# Designing a minibinder against a Pelagibacter biotin ligase

The target is biotin--[acetyl-CoA-carboxylase] ligase from unclassified Candidatus Pelagibacter.

Target sequence: MDTLNINYDKINSTNLEAKNILLAHNVKKAVVTAEEQTSGKGRYGNKWISKKGNLYMSLVFQVKSYYHVKLLQFKILKLLKSVISNLLSEKTQIKVKYPNDILIQNRKVSGILVESINCYSKLYAIVGIGININNSPNTSKWKTIHLNKLLKIKVEPKEIEKKIRNKIKI

Starting binder sequence: MERIELLLDRLDDGRIVRVTYEETPDGIRVRVEQYRRDDGSVHSSASFTVPRRLRSLVPRIVRYFLRRVRV

A model of the two together, with the target as the first chain:
């Protein structure tokens, strides 16, 4: 499969840039990553604080309908839970907080933002994935955690990116 | 089998943009780097890996990024 891969040191948000790439180049599949986001987005206009050391990734691919966008949201959450769970000991509590979050010990480790756009007479999904790996920024509103706080053998953001992309086949 | 092509461009404030190209097993890697005027360090960078089947897109993608750097 022909996937355009784009990595930025700093960008406003990977979801926004993924939309720009799709609109500008009509690329059927793309992966946009960034080391840092200056305007990271969550659901309902919430901010995703995006310091270096974590995974910030957006995936672009065509979908058949808005129904499939909803199915994709659930598929991605289950996939992310699986990828993260395989890194943790069996004793560690991990769960999905529907519709967007993955929690470890009731603290947010990952979130998704699934958006869609019609362009070039086709429907595309823009799947934003944030995973706290080396830091989990403090916020008065949310309790957070990051993977390397819990892991004896530390993981790199690129390792997690590769695992996710292999499972999605993008 | 590395192929390096260099495009240097000077922005109005003296910053330099460097574009390099490299053939890799995964496709054509394009790096765009913007250097700070005052100490020559890297201000920002982006990396694109374009599949070989999409090679014809490379000039368009480079132009897209160069326009974004100038803005």
């Amino acid at each position: 499969m022909d996937t355009l891969n784009i990595n930025y040191d700093k960008i406003n948000s990977t979801n926004l840039e993924a939309k720009n790439i799709l609109l500008a180049h009509n690329v059927k599949k793309a992966v946009v990553t960034a080391e840092e986001q200056t305007s990271g987005k969550g659901r309902y206009g919430n901010k995703w604080i995006s310091k270096k050391g974590n995974l910030y990734m957006s995936l672009v691919f065509q979908v058949k309908s808005y129904y499939h966008v909803k199915l994709l949201q659930f598929k991605i959450l289950k996939l992310l839970k699986s990828v993260i769970s395989n890194l943790l000991s069996e004793k560690t509590q991990i769960k999905v907080k529907y519709p967007n979050d993955i929690l470890i010990q009731n603290r947010k480790v990952s979130g998704i933002l699934v958006e869609s756009i019609n362009c070039y007479s086709k429907l595309y999904a823009i799947v934003g994935i944030g995973i706290n790996i080396n830091n989990s920024p403090n916020t008065s509103k949310w309790k957070t955690i990051h993977l390397n706080k819990l892991l004896k053998i530390k993981v790199e953001p690129k390792e997690i990116e590769k695992k996710i992309r292999n499972k999605i086949k993008i | 089998m590395e192929r390096i092509e260099l495009l240097l461009d000077r922005l109005d404030d003296g910053r330099i943009v460097r574009v390099t190209y490299e053939e890799t097993p995964d496709g054509i890697r394009v790096r765009v780097e913007q250097y700070r005027r005052d100490d020559g360090s890297v201000h920002s960078s982006a990396s694109f890996t374009v599949p070989r089947r999409l090679r014809s897109l490379v000039p368009r993608i480079v132009r897209y990024f160069l326009r974004r750097v100038r803005v």

None of these binders has been made or assayed, so all structures and effects on binding are predictions.

## Helix 1 and the loop before it

The first mutant carries R68Q in binder helix 1. The modeled complex suggests that this replacement loosens binding relative to the starting design. Binder R68 forms a salt bridge with target E17, which neutral glutamine cannot reproduce. The mutant cannot be placed reliably on the target, so the importance of that charge is an inference. The starting design remains the baseline, the best design so far and the parent of the next mutant.

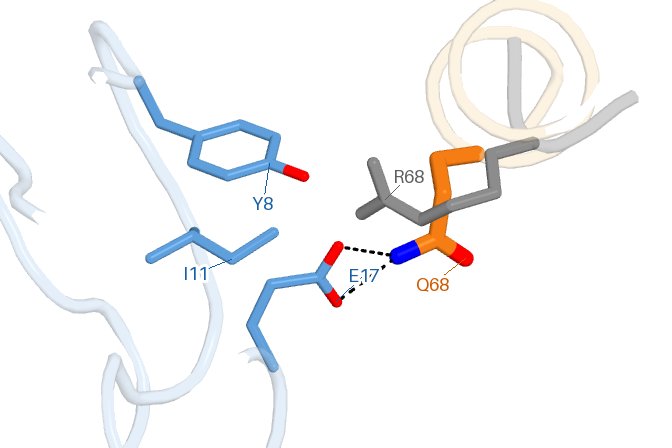
R68Q with target Y8, I11 and E17, showing the old side chain in gray, the new one in orange and target residues in blue. These views use one predicted model apiece and draw its polar contacts as dashes; the description keeps to bonds found in a majority of the models.

Next comes P51G, in the binder loop after strand 4. Its likely effect is weaker predicted binding. Proline rests against target D2 and T3, whereas glycine only grazes D2, and binder S45 loses a hydrogen bond to target D9. Removing the ring probably costs contact surface and frees the end of the strand to move. Proline stays.

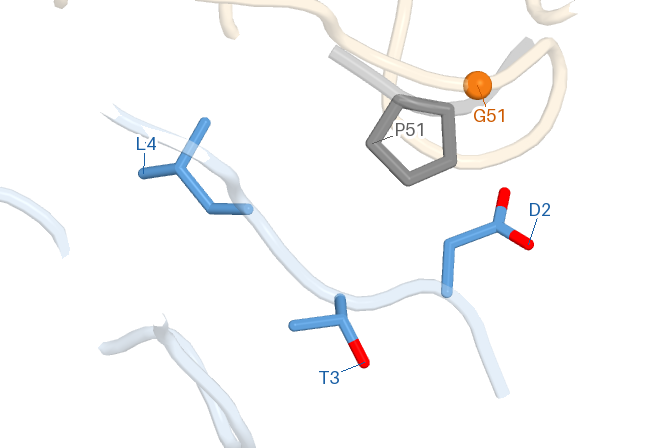
P51G with target D2, T3 and L4.

## Strand 4 and target D9

The third mutant combines S44R in strand 4, R53S and L54M in the loop, and V69I in helix 1. In this model, the set appears to leave the binder better at binding the target. Where serine hardly reaches target D9, binder R44 lies against it, forms a salt bridge with it and hydrogen bonds to the backbone of target K10. Binder S53 trades a salt bridge with target D2 for a hydrogen bond, M54 preserves contact with D2, and position 69 makes no lasting contact either way. Binder R60 also gains a hydrogen bond to target H25, and binder Y64 settles against target E17.

The long, positive R44 is a plausible source of the gain, although its contribution is not isolated. All four replacements enter the baseline.

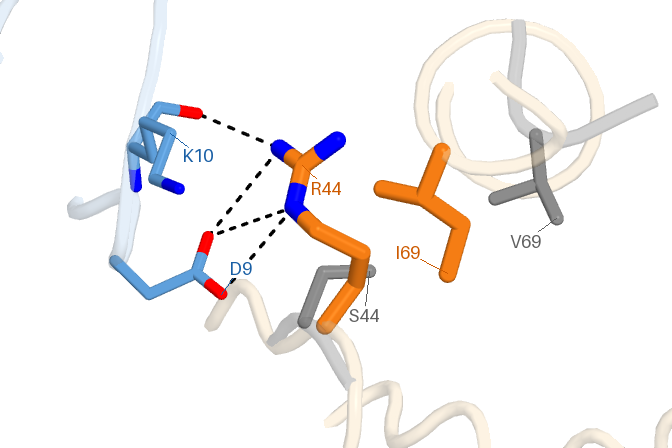
S44R and V69I with target D9 and K10.

S45K in strand 4 is then combined with S53T in the loop and R60E in helix 1. According to the structural model, binding is essentially unaffected. Binder K45 keeps the backbone hydrogen bonds to target D9 and adds packing there, while T53 adds packing against target D2. Binder E60 still hydrogen bonds to target H25 but loses arginine's bond to its backbone. Small gains and losses may cancel, and the baseline stands.

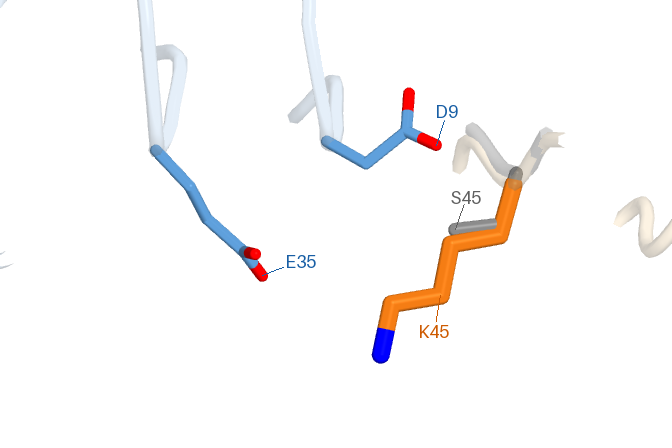
S45K with target D9 and E35.

## Position 64 and the paired strands

The next mutant carries S45D, P51A and, in helix 1, Y64F. Together they are predicted to render the binder far less sticky toward the target. No dependable bound arrangement emerges, so only the old contacts offer clues. Aspartate would put a negative charge beside target D9, alanine removes the ring that meets target D2 and T3, and phenylalanine lacks the hydroxyl that bonds to target E17. Any of these could contribute, and none is kept.

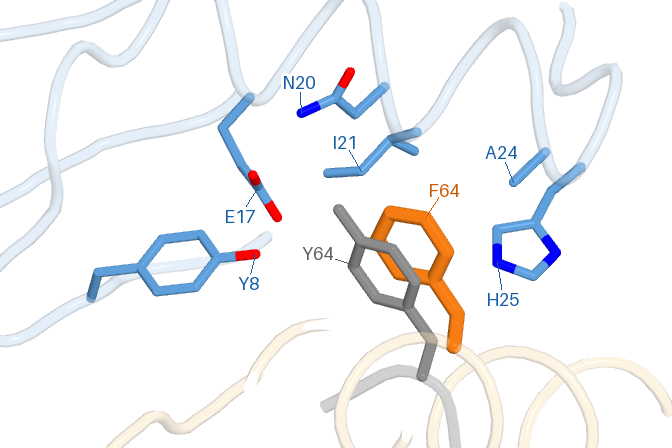
Y64F with target Y8, E17, N20, I21, A24 and H25.

The binder with Y64H alone is predicted to outbind the baseline. Tyrosine hydrogen bonds to target E17 and lies along E17, I21 and H25 of the target helix. Histidine retains the hydrogen bond and the I21 contact, and binder R68 gains a hydrogen bond to target N12. The smaller polar ring may satisfy E17 while leaving more room for the nearby arginine. H64 joins the baseline.

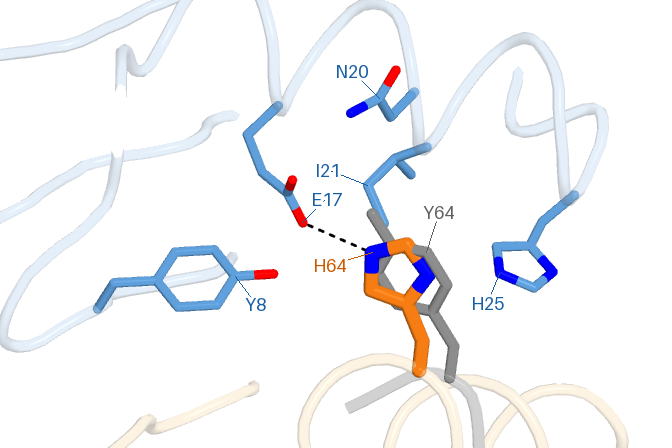
Y64H with target Y8, E17, N20, I21 and H25.

S45T, F48Q and T49M all fall in strand 4. The modeled complex suggests that they loosen binding compared with the baseline. Binder positions 45 and 49 still pair through their backbones with target D9 and N5, and Q48 still meets target I6. Binder M54 and F65 even gain contacts with target V27 and I6, respectively. The contacts do not explain the loss, though polar glutamine may suit I6 less well than phenylalanine does. The mutant is dropped.

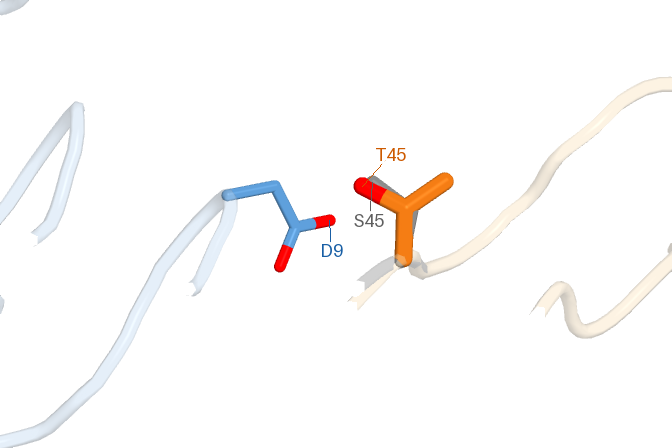
S45T with target D9.

F48W, P51N and H64R alter the strand, loop and helix together. Their likely effect, as modeled, is weaker binding. Binder W48 reaches target Y8 as well as I6, N51 hydrogen bonds to the backbone of target T3 and N5, and R64 forms a salt bridge with target E17 while exchanging I21 for A24. However, the binder shifts. Its R29 and S47 now engage target D9, and R44 loses its hold on D9 and K10. The new interactions apparently fail to repay those displaced, and the baseline is retained.

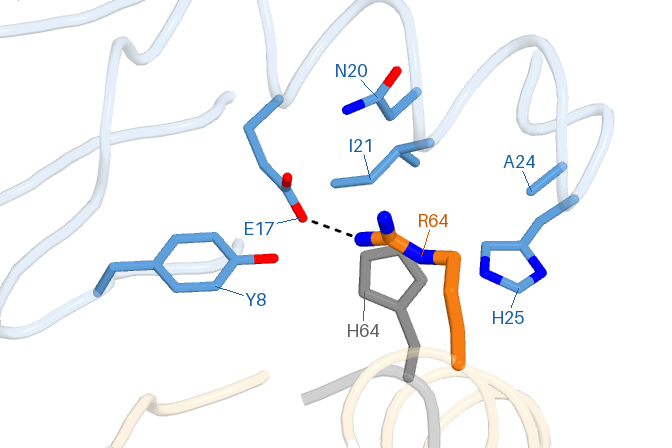
H64R with target Y8, E17, N20, I21, A24 and H25.

Another mutant combines S45L, F48M and H64V. In this model, it appears worse at binding the target. Binder V64 touches target H25 but gives up the E17 hydrogen bond and the I21 contact. Binder M48 still meets target I6, while L45 keeps only the backbone pairing with target D9. Binder R44 again lets go of target D9 and K10. Polar losses on both strand and helix probably account for the decline, and the set is discarded.

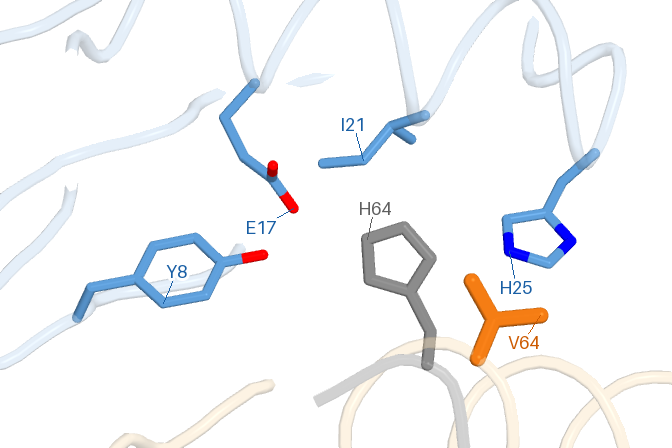
H64V with target Y8, E17, I21 and H25.

## The target's N terminus and helix

E5T in binder strand 1 and D12P in an early loop accompany S53H and R60P. According to the structural model, these replacements decrease binding. Binder positions 5 and 12 have no persistent target contact before or after. Binder H53 keeps the hydrogen bond to target D2 and adds packing, but M54 loses that partner. Binder P60 surrenders arginine's hydrogen bonds to target H25 and the A24 backbone, and scarcely reaches H25. Proline may also distort helix 1. The baseline is unchanged.

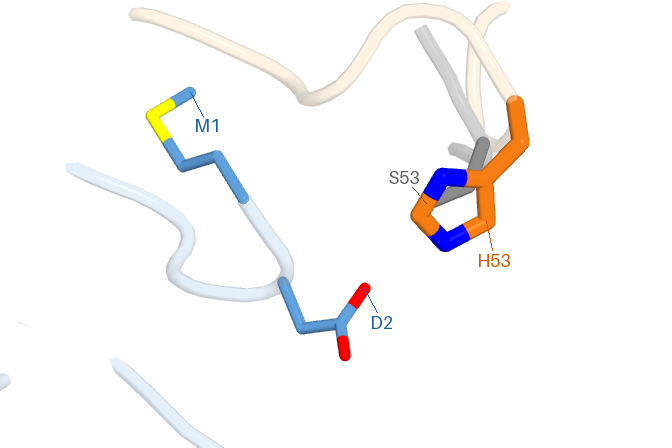
S53H with target M1 and D2.

S45H, M54L and H64F together are predicted to make the binder less sticky toward the target. Binder H45 adds packing against target D9, while L54 leaves target D2 and merely brushes V27. Binder F64 spreads over target E17, N20, I21, A24 and H25, yet cannot hydrogen bond to E17, and the bond from binder R68 to target N12 disappears. Broader packing seems a poor substitute for these polar interactions, and none of the replacements is adopted.

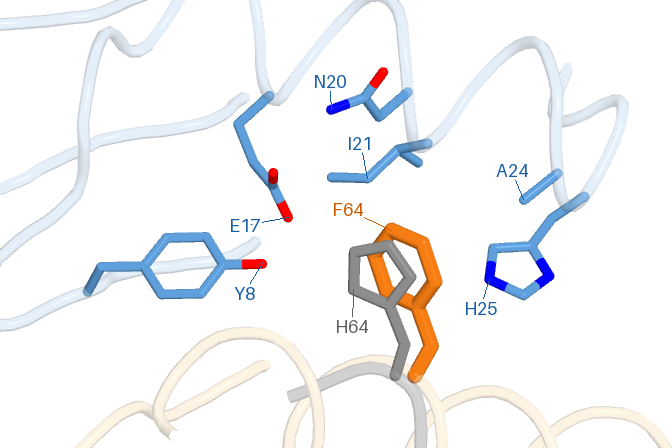
H64F with target Y8, E17, N20, I21, A24 and H25.

The binder with R68F is expected to underperform the baseline. Phenylalanine finds a hydrophobic partner in target I11 but forfeits the salt bridge to E17 and the hydrogen bond to N12. Taken with R68Q, this suggests that the site rewards positive charge, which neither an amide nor a phenyl ring supplies. Arginine stays.

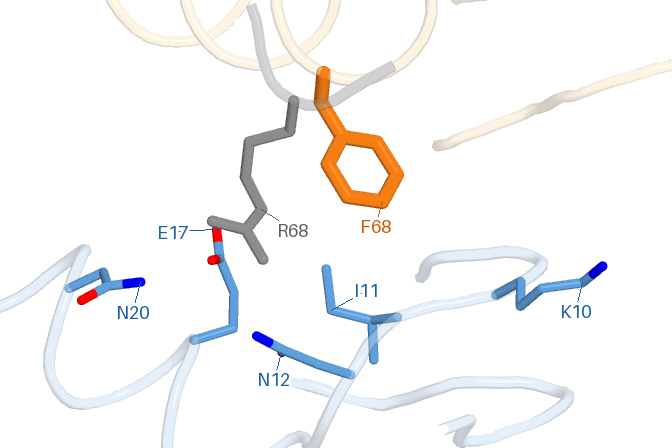
R68F with target K10, I11, N12, E17 and N20.

## Along the target strand

The next mutant joins H43L and S45K in strand 4 with F65T in helix 1. The modeled complex suggests that they tighten binding relative to the baseline. Binder L43, like histidine, only skims target D9, whereas K45 adds packing there and preserves the backbone bonds. Binder T65 contacts target I6 as well as Y8. Elsewhere, binder F48 gains target L4, and binder I61 and H64 gain target H25, while binder V50 and M54 lose target L4 and D2.

Because S45K also appeared in a neutral combination, lysine may not be the whole explanation. A smaller residue at 65 might let the helix settle differently, but no mutant tests it alone. All three replacements are carried forward.

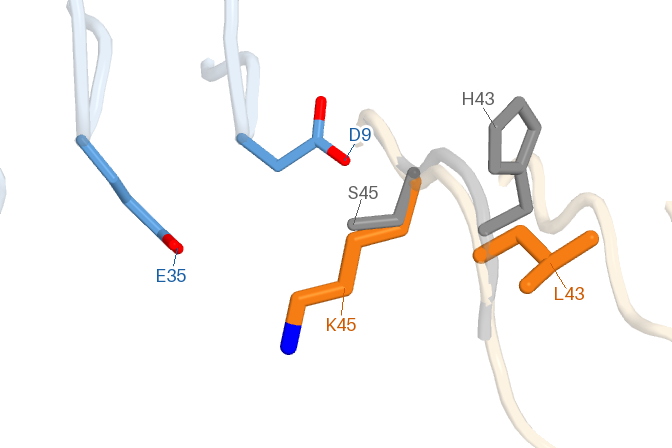
S45K and H43L with target D9 and E35.

P51I revisits the loop. Its likely effect is that predicted binding gets neither stronger nor weaker. Isoleucine lies against target M1 and D2 in place of D2 and T3. Binder V50, M54 and L57 pick up target L4, D2 and V27, respectively, while binder T65 loses target I6 and Y8. The contrast with glycine suggests that nonpolar bulk can stand in for the ring. The baseline keeps proline.

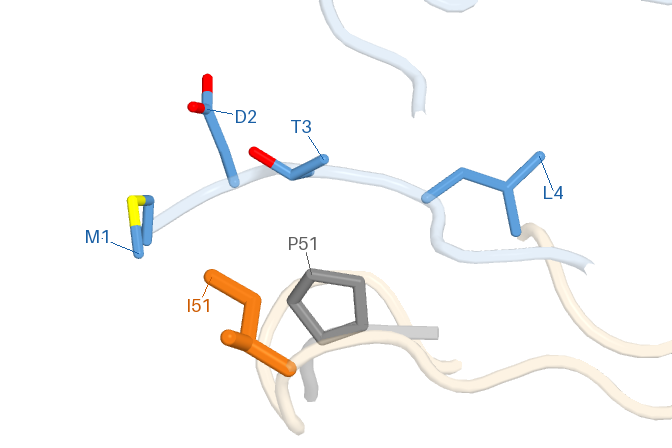
P51I with target M1, D2, T3 and L4.

A46K lies within strand 4. In this model, it appears to leave the binder much worse at binding the target. Alanine sits against target Y8, and with lysine no credible docking is found. A long, charged side chain probably cannot fit the space occupied by a methyl group without disturbing the strand pairing. Alanine is retained.

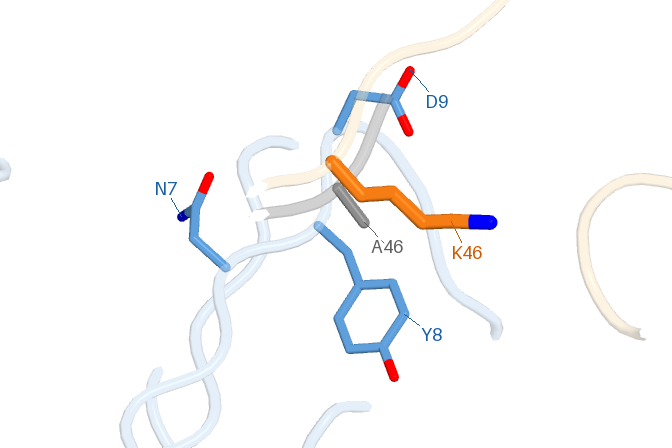
A46K with target N7, Y8 and D9.

R44P, S53T, R60K and I69Q span the strand, loop and helix. According to the structural model, they decrease binding sharply. Binder P44 touches target K10 but loses the hydrogen bond to its backbone and the salt bridge with D9. Binder T53 gains a hydrogen bond to target D2, position 60 stays marginal at target H25, and Q69 meets target Y8 as isoleucine now does. Binder V50 and M54 regain contacts, while F48, I61 and T65 lose some. Proline, uncharged and poorly suited to strands, is the leading suspect, though its effect is not isolated. The baseline stands.

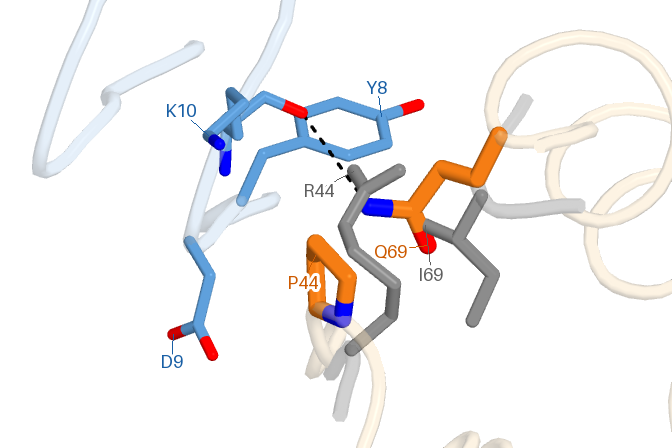
R44P and I69Q with target Y8, D9 and K10.

## The whole interface

The best design overall carries H43L, S44R, S45K, R53S, L54M, Y64H, F65T and V69I. It is predicted to bind far better than the starting design, and its interface is modeled with confidence.

Final binder sequence: MERIELLLDRLDDGRIVRVTYEETPDGIRVRVEQYRRDDGSVLRKASFTVPRSMRSLVPRIVRHTLRRIRV

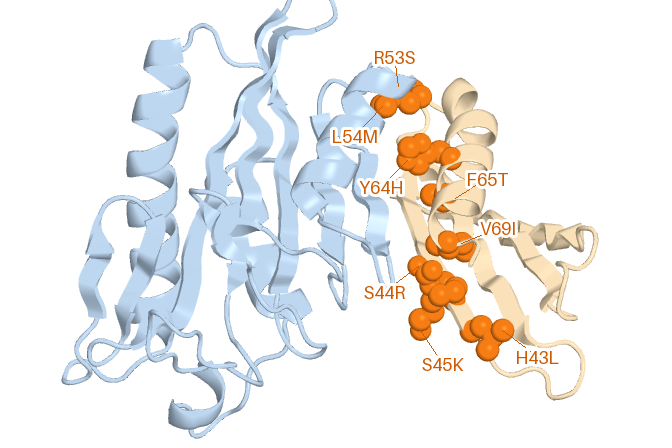
The final complex, with the target in pale blue, the binder in pale orange and side chains that differ from the start as orange spheres.

The predictions favor a binder strand whose positions 45, 47 and 49 pair through the backbone with target D9, N7 and N5. Arginine at binder 44 complements acidic D9, and lysine is accommodated at 45. Binder 46 does best as a small residue against target Y8. Phenylalanine at 48 covers target L4 and I6, although its alternatives appear only in combinations. At loop position 51, proline and isoleucine serve about equally.

On the binder helix, the predictions favor histidine at 64, hydrogen bonding to target E17 and H25, and arginine at 68, engaging target E17 and N12. Binder I61 rests against target H25, T65 against target I6 and Y8, and I69 against Y8.

The clearest choices to avoid are lysine at binder 46, glycine at 51 and loss of the positive charge at 68. With less certainty, the combined mutants also argue against proline at 44 or 60, aspartate at 45, and side chains at 64 that cannot hydrogen bond to target E17.